The target is an HTH luxR-type domain-containing protein from Flammeovirga.

Target sequence: MRNKLATATDIELLQLLFEEENLSAFDEIYERYFERLFRYGNQILNNQQLSEDIIQEIFVTLWTKKDVLQITHLNAYLHQAVKFQTAKHFRKAVLTEEQLELAEKIFSQQNTDDLVIVNELTEEVNHLIATLPHRCKEVFQLSRFEHLSNQEIATKMNISIRTVETHISNALKFLKENISVTSMLLFYFLFL

Starting binder: SERRRRILRRLVSSPPGRNVLFIFLYLRFGDDLDKAEEAMNEVVRAVAGGDDEEIDRALRRAFR

The predicted pose of the binder on its target:
């Protein structure tokens, strides 16, 4: 039975899966996409076991949630699922199910121009920097825009090097805590 | 991919865009400022050189 479905289109396989719960169609989708998805996930994670686990989970989800999934492009769905699952394994992002659904909606809607993405990320970061306390902002700008060393900043502002380090640390902590979930997800989907 | 390189070039082309990239590298390296700065310098050099292979290599190191 495997050979009968090897020439079926993705659309035909999806119809068999969703309308008839056809196990052979499911197996053919797995065979067709496994190696490609594994390579893609492993490029992101550099971890063979974790990559295999993620692919298994994606296919379990495909089977168990076939009644609620609305898949129009199988290849895109599966690659987006890999991106999404790999993002969940980064320890810096604690994502609720609502945040994950929002990310999928944003990603699936997007024919978004690269320039728009860059501008949105840049505007957010600029806004957050502008809201830093005056001294903290000044130190951060000298460090990141003017490329002064901590000693050079300390001398220029007549403050201790420890105070410079504290301002930089506080600025980075503020940015980390205030960058939007949307911006974090866009970055992960683009680069991870 | 060409999209990733294109977005990277746009980010690196201005100080605000470089801050975006640096902050995400800082987050990526678990608050390790030195690793984030090293990765940032590598990416900036690759983009300045204009070689797609160098850019791809720098991206793989930064986001592997």
């Amino acid at each position: 039975m495997r050979n009968k479905l090897a020439t079926a289109t993705d659309i035909e396989l999806l119809q068999l899966l969703f309308e008839e719960e056809n196990l052979s169609a499911f197996d053919e989708i797995y065979e067709r996409y496994f190696e490609r998805l594994f390579r893609y996930g492993n490029q992101i994670l550099n971890n063979q076991q974790l990559s295999e686990d993620i692919i298994q989970e994606i296919f379990v989800t495909l089977w168990t949630k076939k009644d609620v999934l609305q898949i129009t492009h199988l290849n895109a769905y599966l690659h987006q699922a890999v991106k999404f699952q790999t993002a969940k394994h980064f320890r810096k992002a604690v994502l609720t199910e609502e945040q994950l659904e929002l990310a999928e909606k944003i990603f699936s809607q997007q024919n978004t121009d690269d320039l728009v993405i860059v501008n949105e990320l840049t505007e957010e970061v600029n806004h957050l920097i502008a809201t830093l306390p005056h001294r903290c902002k000044e130190v951060f700008q000298l460090s990141r825009f003017e490329h002064l060393s901590n000693q050079e900043i300390a001398t220029k502002m007549n403050i201790s090097i420890r105070t410079v380090e504290t301002h930089i640390s506080n600025a980075l902590k503020f940015l980390k805590e205030n960058i939007s979930v949307t911006s974090m997800l866009l970055f992960y989907f683009l680069f991870l | 991919s060409e999209r990733r390189r294109r977005i990277l070039r746009r980010l690196v082309s201005s100080p605000p865009g470089r801050n975006v990239l640096f902050i995400f590298l800082y987050l990526r390296f678990g608050d390790d400022l030195d690793k984030a700065e090293e990765a940032m310098n590598e990416v900036v050099r690759a983009v300045a050189g204009g070689d797609d292979e160098e850019i791809d290599r720098a991206l793989r190191r930064a986001f592997r």

The structures and effects described here are computed predictions, plausible but unverified by experiment.

The first mutant was I7→V + G30→K. The binder's I7, in helix 1, lay against the target's D114, L190 and F191, while G30 sat in a loop with no lasting contact. This variant was predicted to bind about as well as the starting design, which was retained. V7 reached the same three residues and K30 found no partner, so a slightly smaller branched side chain seemed adequate at position 7.

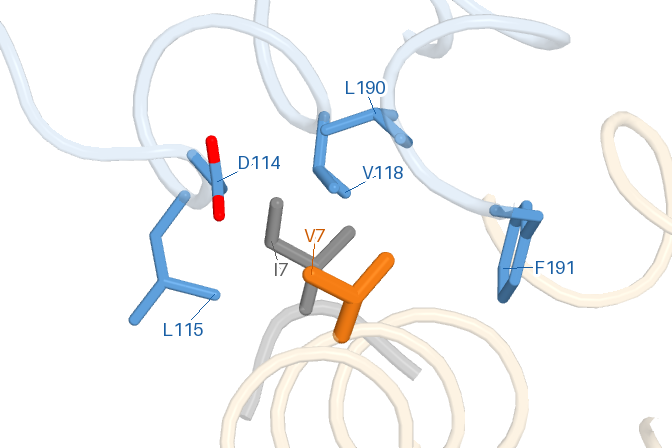
I7→V beside the target's D114, L190 and F191, with the old side chain gray, the new one orange and target residues blue. Each close-up shows one of several predicted models, with close polar atoms joined by dashes; the description keeps to bonds found in a majority of the models.

G17→M + R28→F changed helix 2, where G17 grazed the target's T122 and R28 had no regular partner. Once these mutations were made, the modelled interaction was undermined, and they were dropped. The binder could no longer be placed reliably, so there were no trustworthy contacts to explain the loss.

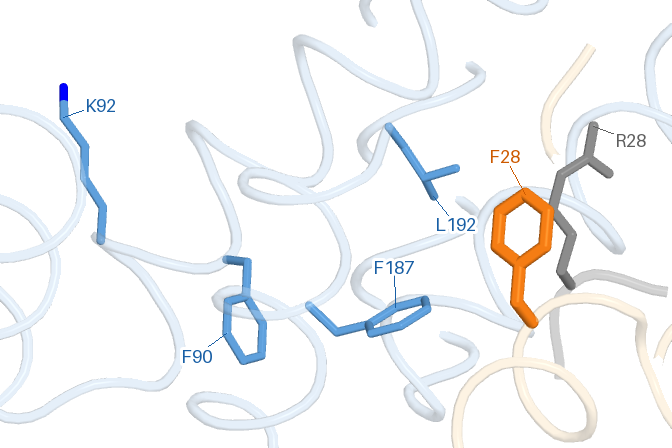
R28→F, shown with the target's F90, K92, F187 and L192.

Y26→L + F29→L replaced two aromatics in helix 2: Y26 rested on the target's L172, and F29 made no steady contact. Carrying this pair, the binder was expected to bind worse than the starting design. L26 still met L172 and L29 remained unengaged, while the binder's I7 and P16 lost touch with the target's F191 and T122, respectively. Leucine may have covered L172 less well than a ring, though either mutation could have been responsible.

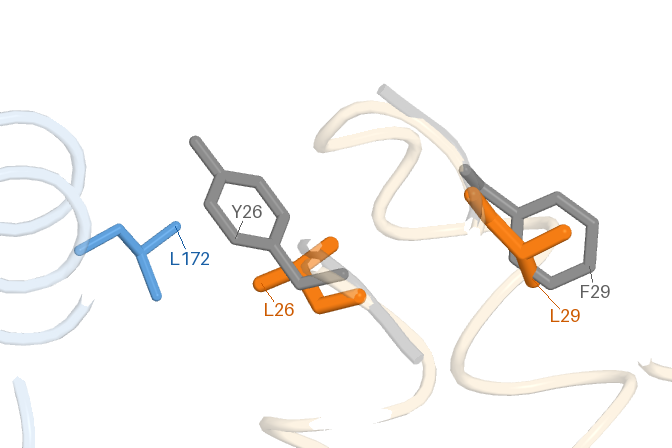
Y26→L and F29→L, with the target's L172.

In L11→F + L27→M, the helix 1 leucine had touched the target's V118 and F191, and the helix 2 leucine its K176. This variant was a stronger predicted binder than the start and became the best design so far. F11 kept both partners and added F187 and L190, while M27 stayed against K176. The larger ring probably filled this hydrophobic patch more completely, although methionine may also have contributed.

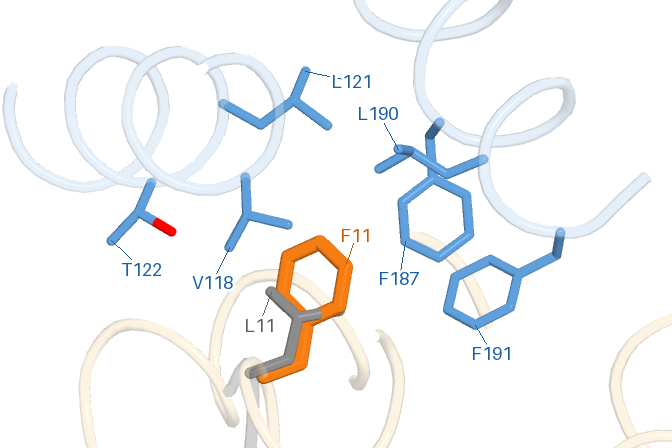
L11→F among the target's V118, F187, L190 and F191.

Next came F22→L + Y26→W, a turn apart on helix 2. F22 had lain against the target's R144 and L172, and Y26 against L172. With both made, the computed interaction was weaker than in the best design so far, and the pair was set aside. L22 kept R144 but lost L172, and W26 touched only L172. Reshaping both side chains may have left that leucine less snugly covered.

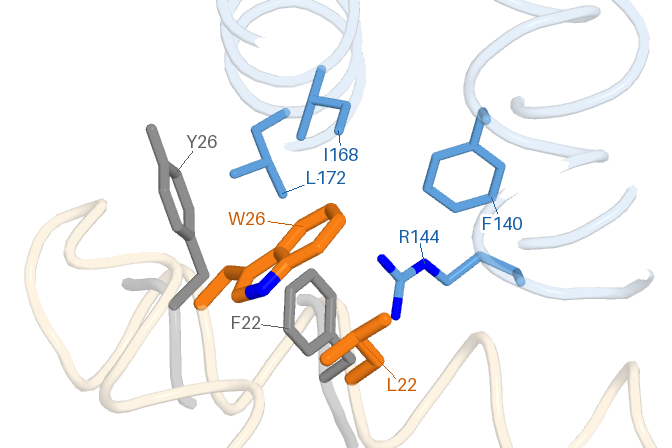
F22→L and Y26→W near the target's F140, R144, I168 and L172.

G17→V + N19→S altered the early part of helix 2, where G17 skimmed the target's T122 and N19 sat against its I129 and F145. Carrying these, the binder was predicted to bind worse than the best design so far. V17 now rested on T122, but S19 lost I129 and only brushed F145 and its surroundings. Serine was perhaps too short; alternatively, since both mutants that replaced G17 fared worse, that position may have had little room.

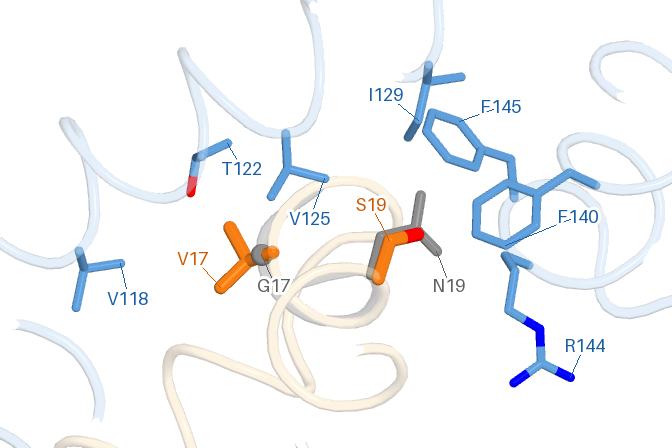
G17→V and N19→S with the target's T122, V125, I129 and F145.

F11→L + M27→F removed the ring lying among the target's V118, F187, L190 and F191, and replaced the methionine beside its K176. The variant was a weaker modelled binder than the best design so far. L11 gave up F187 and L190, whereas F27 added the target's L175, I179 and M184. Those additions evidently did not compensate, consistent with a valuable ring at 11, though a poor fit at 27 was also possible.

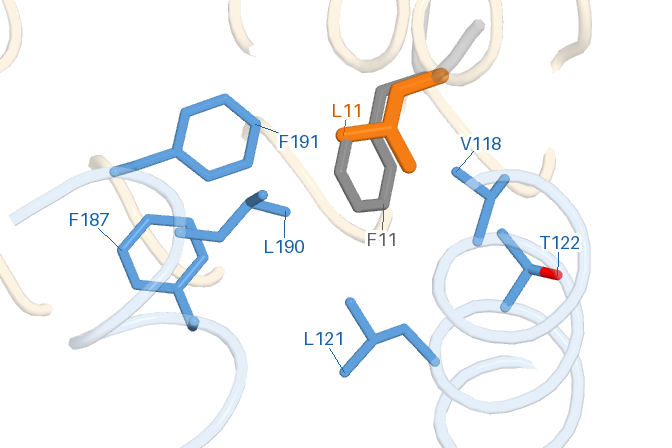
F11→L beside the target's V118, F187, L190 and F191.

F22→H + E37→A changed two partners of the target's R144: F22 leaned on it and on L172, and E37, in helix 3, formed a salt bridge with it. Once the pair was introduced, the predicted interaction weakened relative to the best design so far. H22 hydrogen-bonded to R144 but left L172, and A37 had no lasting contact. One hydrogen bond was probably poor payment for a charge pair and a hydrophobic contact.

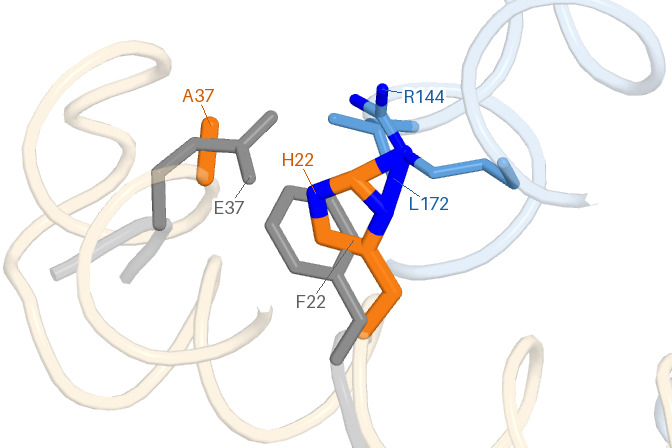
F22→H and E37→A with the target's R144 and L172.

In S14→T + I23→L, the loop residue S14 had no steady partner, while I23, in helix 2, touched the target's F140 and L175. With these mutations the binder was expected to bind better than the best design so far, and it took that place. T14 stayed out of contact, but L23 met the target's V125, L175 and K176. The binder's F22 picked up F140, and its N19 and the backbone of P16 hydrogen-bonded to the target's N126. Leucine, which branches farther from the backbone, may have let the helix seat better, though an indirect effect of threonine could not be excluded.

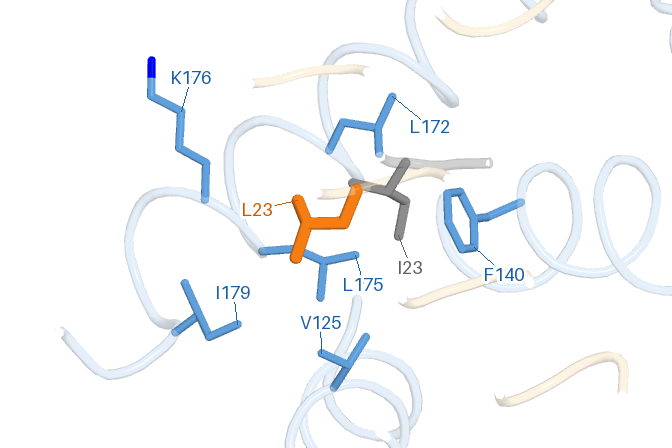
I23→L among the target's V125, F140, L175 and K176.

F22→R + Y26→F replaced the ring touching the target's F140, R144 and L172, and removed the hydroxyl from the other ring on L172. This variant was computed to bind no differently from the best design so far and was not kept. R22 hydrogen-bonded to the target's S143, and F26 reached K173 as well as L172. However, R22 put a positive charge near R144, and the binder's E37 lost its salt bridge there. Gains and losses may have cancelled.

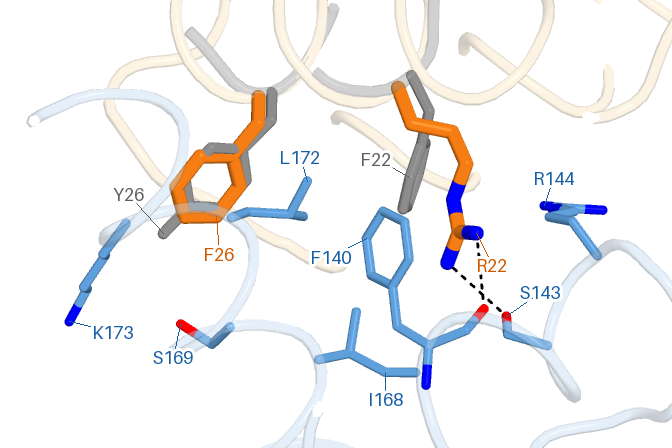
F22→R and Y26→F near the target's S143, R144, L172 and K173.

L8→E + Y26→E changed the helix 1 leucine on the target's F191 and the tyrosine on its L172. Once both were made, the modelled interaction fell far below that of the best design so far. The glutamates kept those same neighbours, and the binder's E37 lost its salt bridge to the target's R144. Pressing carboxylates against hydrophobic side chains probably cost hydration without supplying a compensating charge partner.

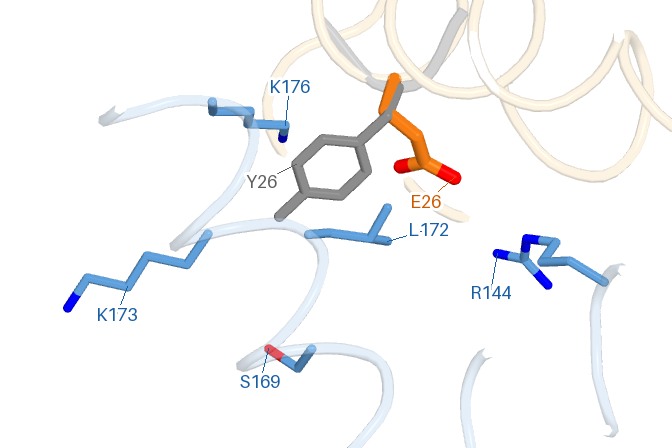
Y26→E with the target's L172, K173 and K176.

P16→R + Y26→W involved a helix 2 proline whose backbone hydrogen-bonded to the target's N126, and again the tyrosine on L172. Carrying both, the binder was predicted to bind better, and it became the best design so far. R16 kept the backbone bond, lay against N126 and formed a salt bridge with the target's E123. W26 spread over L172, K173 and K176, as a broad ring can along the aliphatic stems of lysines. Either could have helped, but tryptophan had earlier reached only L172 in a weaker mutant, so its value may have depended on its neighbours.

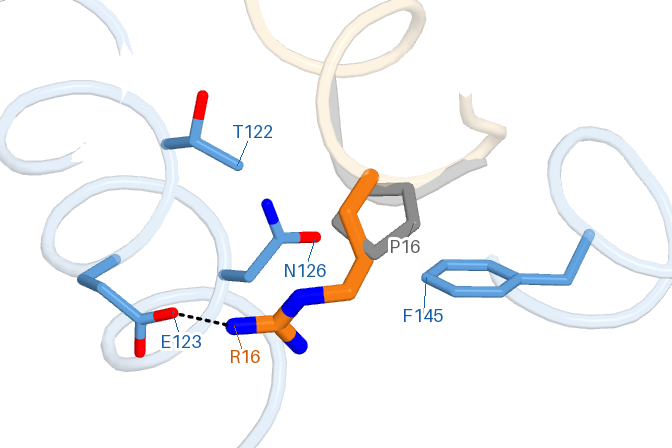
P16→R beside the target's T122, E123 and N126.

F22→L + D34→R revisited the ring on the target's R144 and L172 and reversed a helix 3 charge that had no regular partner. The variant matched the best design so far in predicted binding and was not adopted. R34 made no lasting contact, and this time L22 held both R144 and L172. That suggested leucine could serve at 22 when the surrounding packing kept L172 within reach.

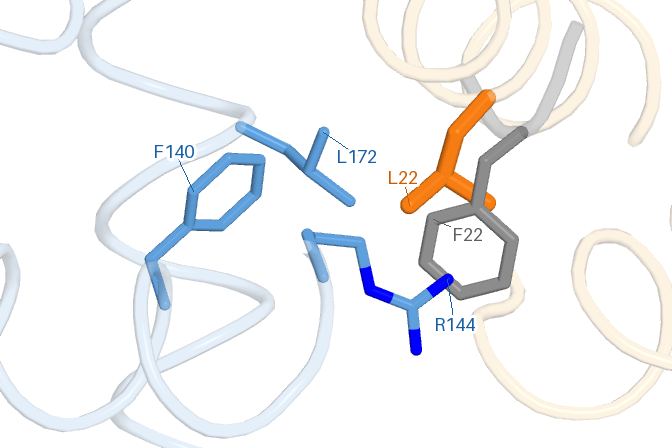
F22→L with the target's F140, R144 and L172.

L8→M + L59→P changed two leucines, in helices 1 and 4, that both touched the target's F191. With these in place, the computed interaction was far weaker than in the best design so far. Both new residues still met F191, and M8 added L190, but the binder shifted: its I7 left F191, and its R10 lost a hydrogen bond to the target's N119. Proline, lacking a backbone NH, was the likelier cause, since it could have distorted helix 4.

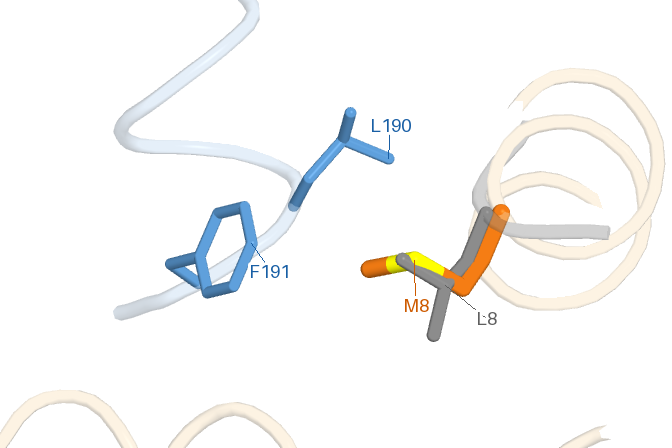
L8→M near the target's L190 and F191, with the old binder laid onto the new pose.

F11→I + R16→L replaced the ring on the target's V118, F187, L190 and F191, and the arginine paired with its E123. Carrying these, the binder was expected to bind far worse than the best design so far. I11 retained only V118 and F191, as leucine had. L16 lay against the target's T122 and N126, but the salt bridge and backbone hydrogen bond were gone, as was the bond from the binder's N19 to N126. Losing hydrophobic coverage and polar anchoring together probably explained the size of the drop.

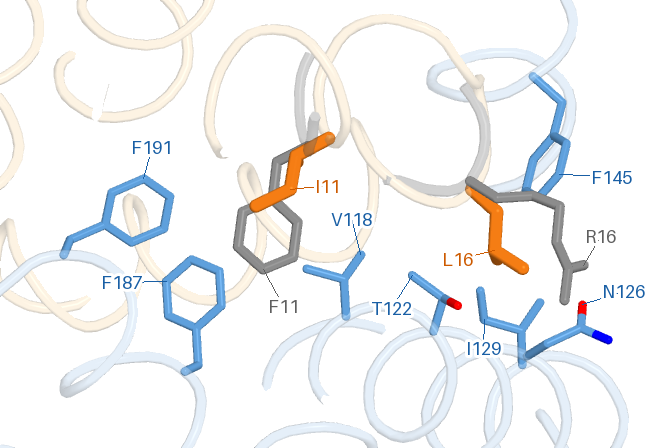
F11→I and R16→L with the target's V118, T122, N126, F187 and F191.

The best design overall carried L11→F + S14→T + P16→R + I23→L + Y26→W + L27→M. It was predicted to bind far better than the start, with a confidently modelled interface.

Final binder: SERRRRILRRFVSTPRGRNVLFLFLWMRFGDDLDKAEEAMNEVVRAVAGGDDEEIDRALRRAFR

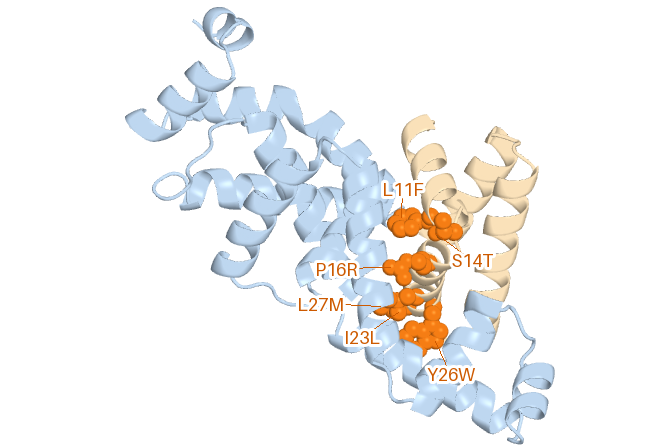
The final complex, with the target pale blue, the binder pale orange and side chains that differ from the start as orange spheres.

For this target, the predictions favored hydrophobic coverage of two patches. The target's V118, F187, L190 and F191 suited phenylalanine at binder position 11, supported by nonpolar residues at 7, 8, 24, 59 and 63. Around the target's L172, L175 and K176, the favored set was leucine at 23, an aromatic at 26 and methionine at 27, with more latitude at 22.

Polar partners completed the modelled interface: binder R16 with the target's E123, N19 with N126, R3 with D114, D31 with K176 and E37 with R144. Because mutations came in pairs, individual preferences remained inferences. The predictions argued against acids on the hydrophobic patches, proline within helix 4 and smaller side chains at 11, and more tentatively against enlarging G17 or shortening N19.